User: A tyrosine followed by two arginines marks a loop of shikimate kinase from Cyanophyceae, my target. My binder is a 92-residue helical minibinder.

Target: MSLVTALNGLDLFLVGLMGSGKTTIGKLLAESLGYTYVDTDSLIENVTGRSIPEIFASDGEAGFRQIETQVLEEVASYRRLVVATGGGIVIRPENWSYLQQGLVIWLDVPIPELLRRLEGDQNRPLLQTEAPATTLQALWEQRRDRYAQADLRIAIEASEDPEVTMQRILEVIPSVLKNSADSSPAEIET

Starting binder: MSEEKLRRLFEERLRFPHNDPEEERRLRREVIEEQFELVREYAGGEREEFRRAVEELIEEFLEEHKDDLEIRIKLLRIFILMYDFVERDYGQ

Here is the predicted structure of the unmutated complex.
């Protein structure tokens, strides 16, 4: 049985801190599986017409998280998606009711490597502080137990080629599908 | 086919009441077959022209509904359906 057939249209949700490779790995996975790639942060910006920093400024973090949950609910109703999620998608417990409708994959990158990847990134104001390593460490400590609820943890070594990482993910997916009999929504007829 | 006909078809589907999940899934599939075939004919069959045409319509609908976040979130249906259509019907 091919991996695509075994997945039966099951969505893949990528979780992890900023810089963990969700976009690059997500696009590679989608291409390999014939799935559609989407990014929840991009969808949020499209539907609100505002950047994420603008949403935080106008609605606060709580307002952003409410919108994030609404977007995630809509995304989870589709099949054959690879979904890159924001780094904080795991914060609200109700988001897990949507994430668990697919296969959740944690891209786990060590903090030093994240810092190296994010060096010079002007799109992350939190990392433009005087202590970006301290900021990332705090986010990691706040979120690590929640990321650990993922179905797969992919520990990513420094300098690993994204295509190698994608292949590793594809190789381990069958090991977790053996126990996912109730992951087949009724929408898959044709 | 006129742009106004495409707009009306999208507007009708965005406002469709969904009280039954099975009915909603069936109508989503019908939306792909009806709406995107019409947009594909409008765009002349080219992948990037089709993508651009759908994105332009979505931007117009976003502006028309700038005061209604619930409807703007429903526009994700068209983005996701467009990407799925492109992967299946243009990517052979």
């Amino acid at each position: 049985m091919s991996l695509v057939t075994a997945l039966n249209g099951l969505d893949l949700f990528l979780v992890g801190l900023m810089g963990s490779g969700k976009t690059t790995i997500g696009k590679l996975l989608a291409e390999s599986l014939g799935y559609t790639y989407v990014d929840t942060d991009s969808l949020i910006e499209n539907v609100t017409g505002r950047s994420i920093p603008e949403i935080f400024a106008s609605d606060g973090e709580a307002g952003f998280r409410q919108i994030e949950t609404q977007v995630l609910e809509e995304v989870a109703s589709y099949r054959r998606l690879v979904v890159a999620t924001g780094g904080g998608i795991v914060i609200r417990p109700e988001n897990w009711s949507y994430l668990q409708q697919g296969l959740v994959i944690w891209l786990d990158v060590p903090i030093p490597e994240l810092l190296r990847r994010l060096e010079g990134d002007q799109n992350r104001p939190l990392l433009q502080t005087e202590a970006p390593a301290t900021t990332l460490q705090a986010l990691w400590e706040q979120r690590r137990d929640r990321y650990a609820q993922a179905d797969l943890r992919i520990a990513i070594e420094a300098s690993e080629d994204p295509e190698v990482t994608m292949q590793r993910i594809l190789e381990v997916i069958p090991s977790v599908l053996k126990n996912s009999a109730d992951s087949s929504p009724a929408e898959i007829e044709t | 086919m006129s742009e106004e006909k495409l707009r009306r078809l999208f507007e009708e589907r965005l406002r469709f009441p969904h009280n039954d999940p099975e009915e909603e899934r069936r109508l989503r599939r019908e939306v792909i077959e009806e709406q995107f075939e019409l947009v594909r004919e409008y765009a002349g069959g080219e992948r990037e022209e089709f993508r651009r045409a759908v994105e332009e319509l979505i931007e117009e609908f976003l502006e028309e509904h700038k005061d209604d976040l619930e409807i703007r979130i429903k526009l994700l249906r068209i983005f996701i359906l467009m990407y799925d259509f492109v992967e299946r019907d243009y990517g052979q």

Model: Every structure and binding outcome here is computed, with no measured affinity behind it. Each candidate carries replacements in the binder and is compared with the parent, the best design so far.

User: The starting binder has no reliable placement, so its contacts are unknown. True or false: I73T/Y83A, in helix 4, would outperform it.

Model: False, it is predicted to underperform. This candidate also lacks a reliable placement, so contacts cannot explain why.

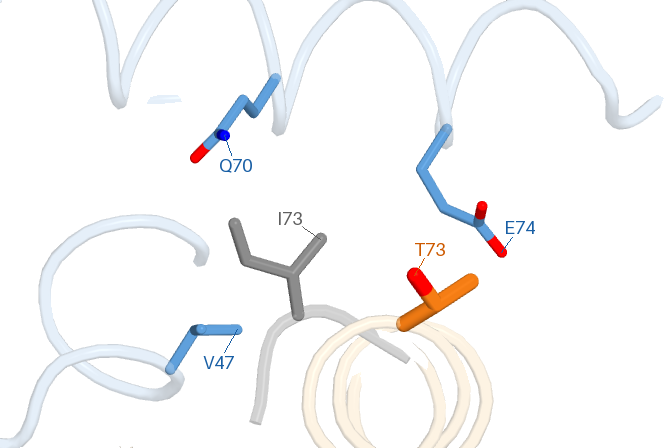
I73T near target V47, Q70 and E74, with the old side chain gray, the new one orange and target residues blue. Here and below, any dashes link polar atoms that lie close in one sampled model; a bond that most other predictions lack is treated as absent in the text.

User: Could you check whether E34K, in helix 2, gives the target a stronger partner?

Model: Yes, a far stronger one in the prediction, and it becomes the parent. The binder now settles on the target, though its K34 makes no lasting contact. The charge reversal may act indirectly.

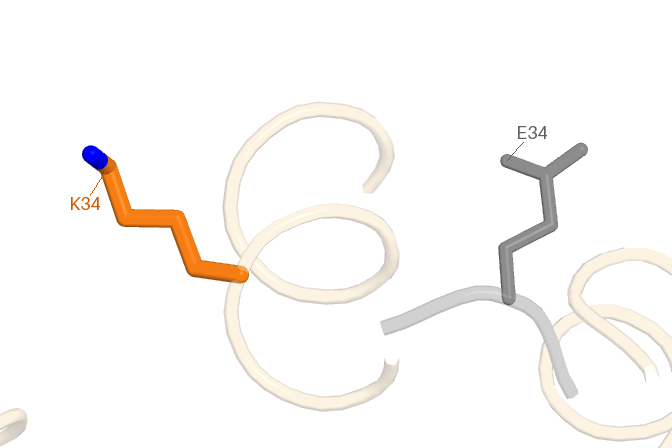
E34K, with no target residue close enough to draw.

User: Binder L81, in helix 4, grazes target Y78. So if I introduce L81F, does binding go down?

Model: Yes, predicted binding drops sharply. F81 finds no steady contact and the binder shifts, its R13 and L14 leaving target Y78. In this parent, the larger ring may favor a different seating.

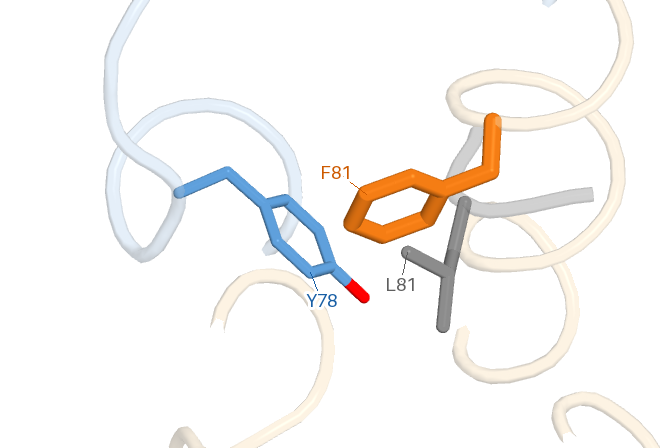
L81F beside target Y78.

User: Binder E12, in helix 1, brushes target R79 and R80. Does E12I improve or worsen binding?

Model: It greatly worsens predicted binding, leaving no dependable pose. A branched hydrophobic side chain may suit this charged edge poorly.

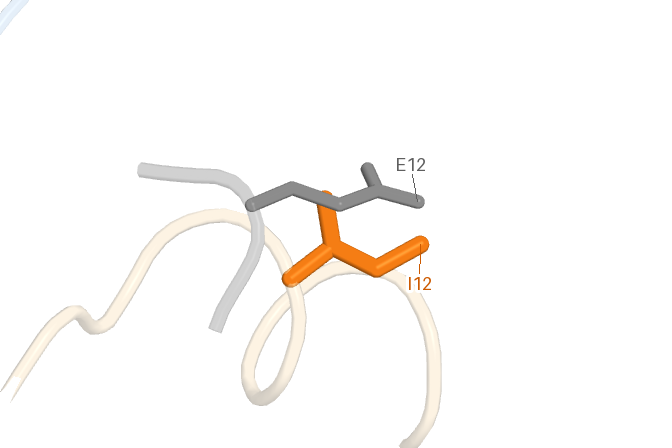
E12I, with no target residue near enough to show.

User: Binder loop residue L14 rests on target Y78, while F50 and F61 in helix 3 make no steady contact. How would you describe the impact of L14I/F50L/F61I?

Model: Positive, by prediction, and all three carry forward. Binder I14 still meets target Y78, and L50 and I61 stay off the interface. Binder D84 now also leans on Y78, while R15 stops packing against target R79. No single replacement can take the credit.

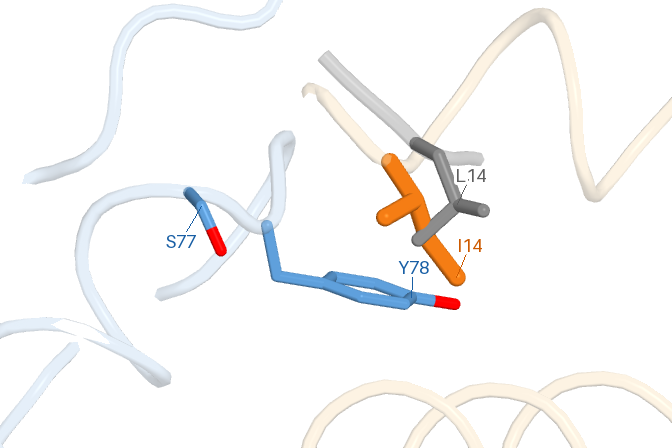
L14I beside target S77 and Y78.

User: Binder E12 now hydrogen-bonds through its backbone to target R79, L81 lies against target Y78, and Y83 has no stable contact. True or false: E12R/L81F/Y83I would boost affinity.

Model: True, predicted affinity goes up, making this the parent. Binder R12 only skims target R79, F81 presses on target Y78, and I83 has no steady partner. The effect of L81F evidently depends on its surroundings, though its own contribution here is unresolved.

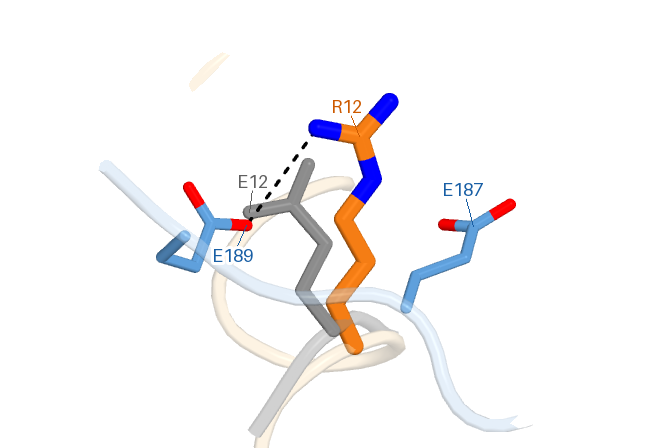
E12R with target E187 and E189.

User: Binder R13, in helix 1, lies on target Y78, pairs backbones with R79 and sits near the like-charged R80. Binder D84, in helix 4, hydrogen-bonds to target T36 and Y78 and touches that ring. True or false: R13E/D84S would outperform the parent.

Model: False, it is predicted to underperform badly. Binder E13 hardly reaches target Y78, and S84 keeps only the bond to target T36. Any relief of charge repulsion seems outweighed by the lost tyrosine contacts.

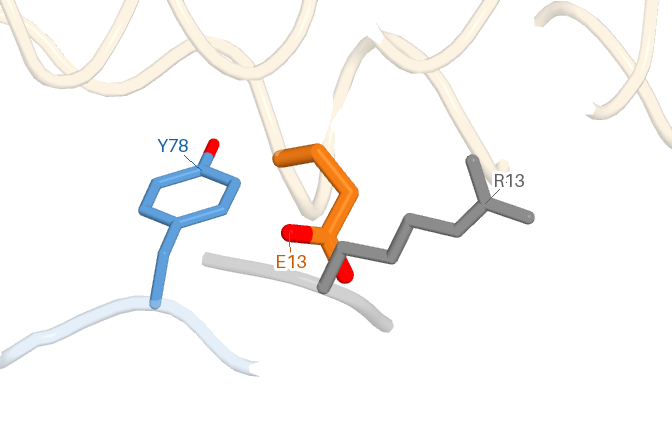
R13E beside target Y78.

User: Binder E30, in helix 2, has no lasting target contact. Could you check whether E30R makes a stronger partner?

Model: No, a much weaker one, as modelled. Binder R72 gains contacts with target N46 and V47, but R13 and I14 come away from target Y78. R30 has no steady contact either, so the cause is unclear.

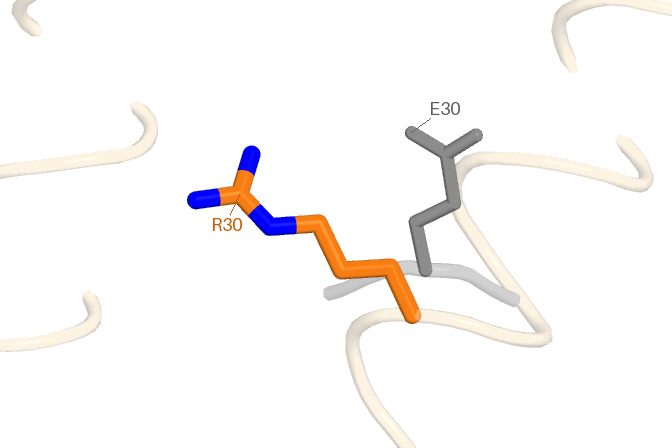
E30R, with no target residue within drawing range.

User: So if I introduce D84S alone, where the aspartate bonds to target T36 and Y78, does binding go down?

Model: Yes, predicted binding drops, though less than with R13E added. Binder S84 holds target T36 but not Y78, and the backbone bonds to target S77 and R79 disappear. Serine is probably too short to bridge T36 and Y78.

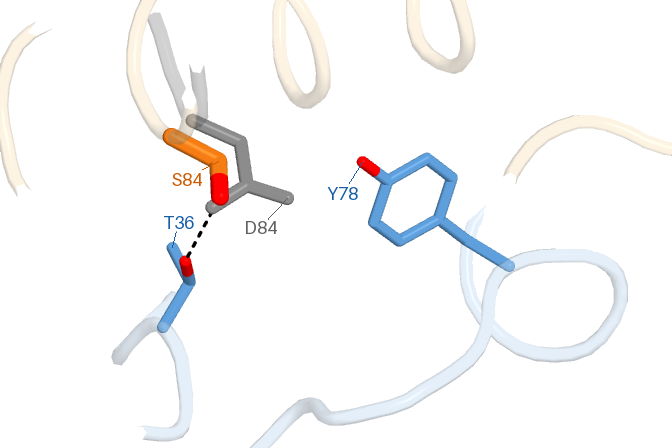
D84S with target T36 and Y78.

User: Can you tell me whether R13W improves or worsens binding, given that arginine's hold on target Y78 and R79?

Model: It worsens computed binding severely, and no convincing pose remains. A rigid, bulky ring may not fit where the flexible arginine does.

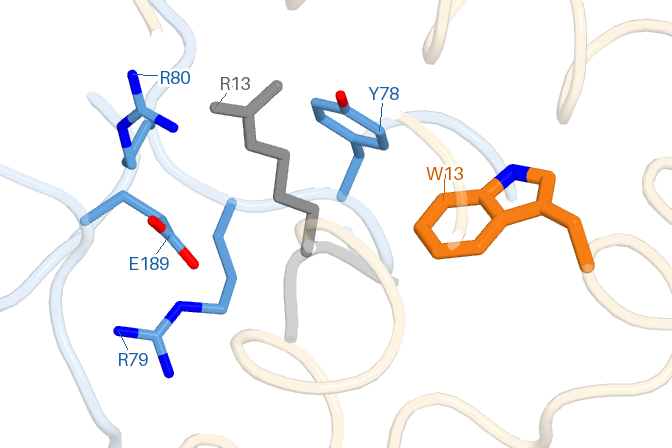
R13W overlaid on the parent's pose, with target Y78, R79 and R80.

User: How would you describe the impact of R13Y, at that same contact?

Model: Strongly negative, the prediction says. The binder shifts, its Y13 just grazes target Y78 and R80, and its I14 and D84 stop packing against Y78. With glutamate and both aromatics falling short, arginine's long, slender, positive side chain seems to matter.

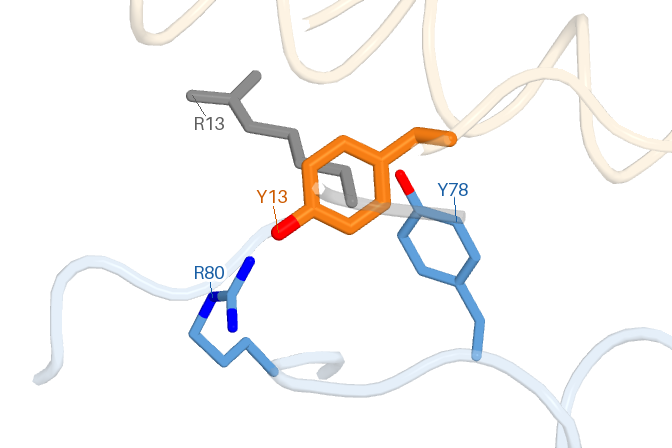
R13Y with target Y78 and R80.

User: In helix 4, binder L69 nestles against target V47, T48 and I67, while binder R88 touches target G34 and bonds to the Y35 backbone. True or false: R13W/L69S/R88Y would boost affinity.

Model: False; expected affinity falls steeply, with no trustworthy placement. R13W does that alone, so the other two replacements cannot be judged.

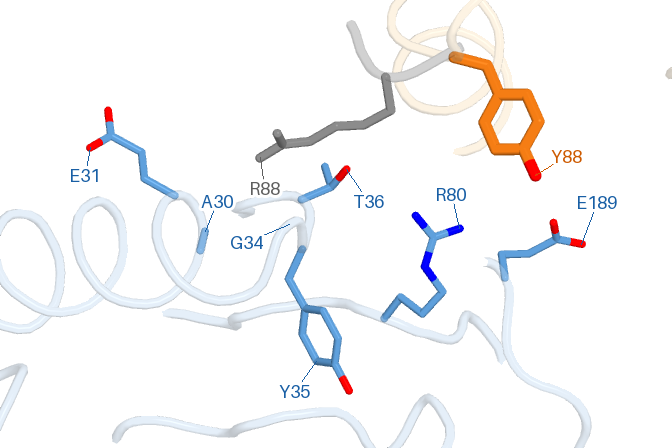
R88Y overlaid on the parent's pose, with target residues including G34, Y35 and T36.

User: Binder F81 sits against target Y78. True or false: F81A would outperform the parent.

Model: False, it is predicted to fall far behind. Binder A81 still touches target Y78, but I14 loses it, and the backbone bonds to target S77 and R79 break. In this parent, phenylalanine's bulk may brace the neighboring contacts.

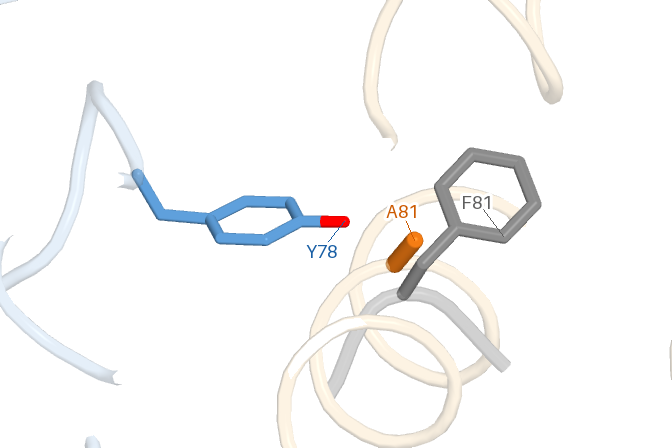
F81A beside target Y78.

User: Binder loop residue R15 bonds to the backbones of target A76 and S77. Binder L62, in helix 3, brushes target N46 and V47, and R88 holds target G34 and Y35. Does R15A/L62Y/R88F give a stronger partner?

Model: No, a far weaker one by prediction. Binder Y62 packs against target V47, but A15 loses contact and F88 only skims target Y35 and T36. Binder D84 also releases target Y78. Losing the arginines' hydrogen bonds plausibly hurts, though no replacement is isolated.

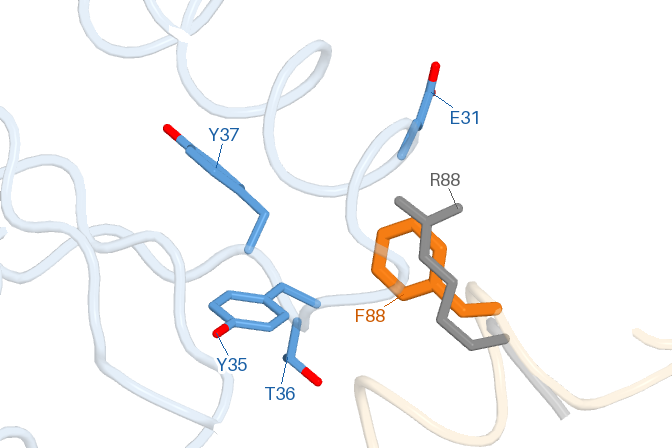
R88F with target E31, Y35, T36 and Y37.

User: Neither E30 nor Q35, in binder helix 2, steadily contacts the target. So if I introduce E30R/Q35L, does binding go down?

Model: No, predicted binding goes up, and both are kept. Neither new residue engages the target, but binder R15 now meets target Q101 and binder K74 forms a salt bridge with target E74, while binder R77 leaves target S77. Since E30R alone hurts this same parent, Q35L makes the difference, perhaps by steadying the helical bundle. Its effect without E30R is unknown.

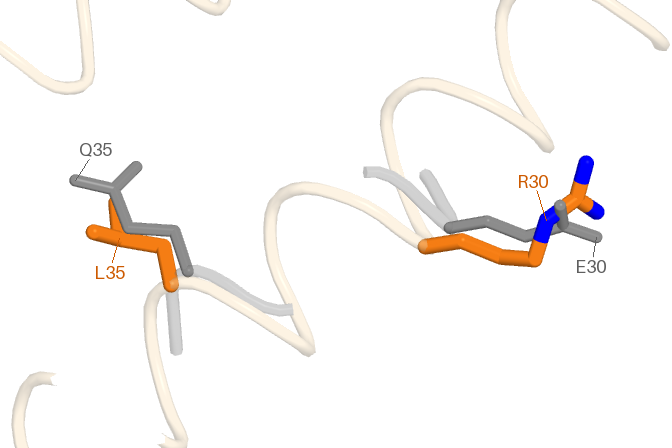
E30R/Q35L, with no target residue close enough to draw.

User: Which design is best overall?

Model: That last candidate, which is predicted to bind far better than the start. It carries E12R/L14I/E30R/E34K/Q35L/F50L/F61I/L81F/Y83I.

Final binder: MSEEKLRRLFERRIRFPHNDPEEERRLRRRVIEKLFELVREYAGGEREELRRAVEELIEEILEEHKDDLEIRIKLLRIFIFMIDFVERDYGQ

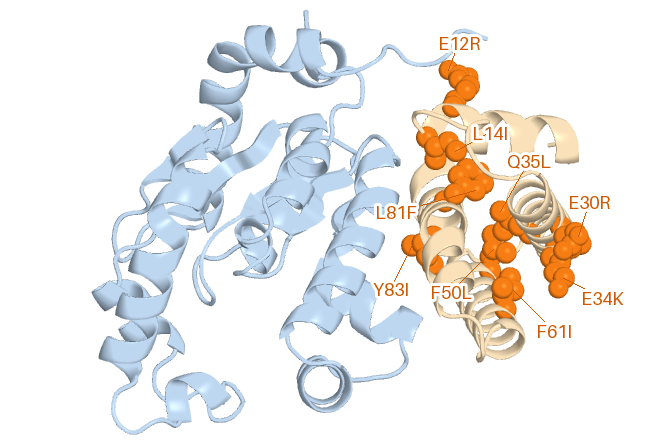
The final complex, with the target pale blue, the binder pale orange and side chains that differ from the start as orange spheres.

User: What does this target want from a binder?

Model: The predictions favor surrounding target Y78 with a long arginine at binder position 13, hydrophobic side chains at 14, 80 and 81, and an aspartate at 84 that also reaches target T36. Binder R13 and R15 add backbone hydrogen bonds to target R79 and S77.

Alongside, the binder's aliphatic L69, I73 and L76 cover the target patch of L43, V47, I67 and V71. Binder K74 and R77 pair with target E74, and binder R88 bonds to the target Y35 backbone, although no single replacement tests these contacts.

The predictions disfavor glutamate or aromatics at binder position 13, isoleucine at 12, and small side chains at 81 or 84. They also respond strongly to helix 2, away from the interface, so each replacement is best judged in the sequence that carries it.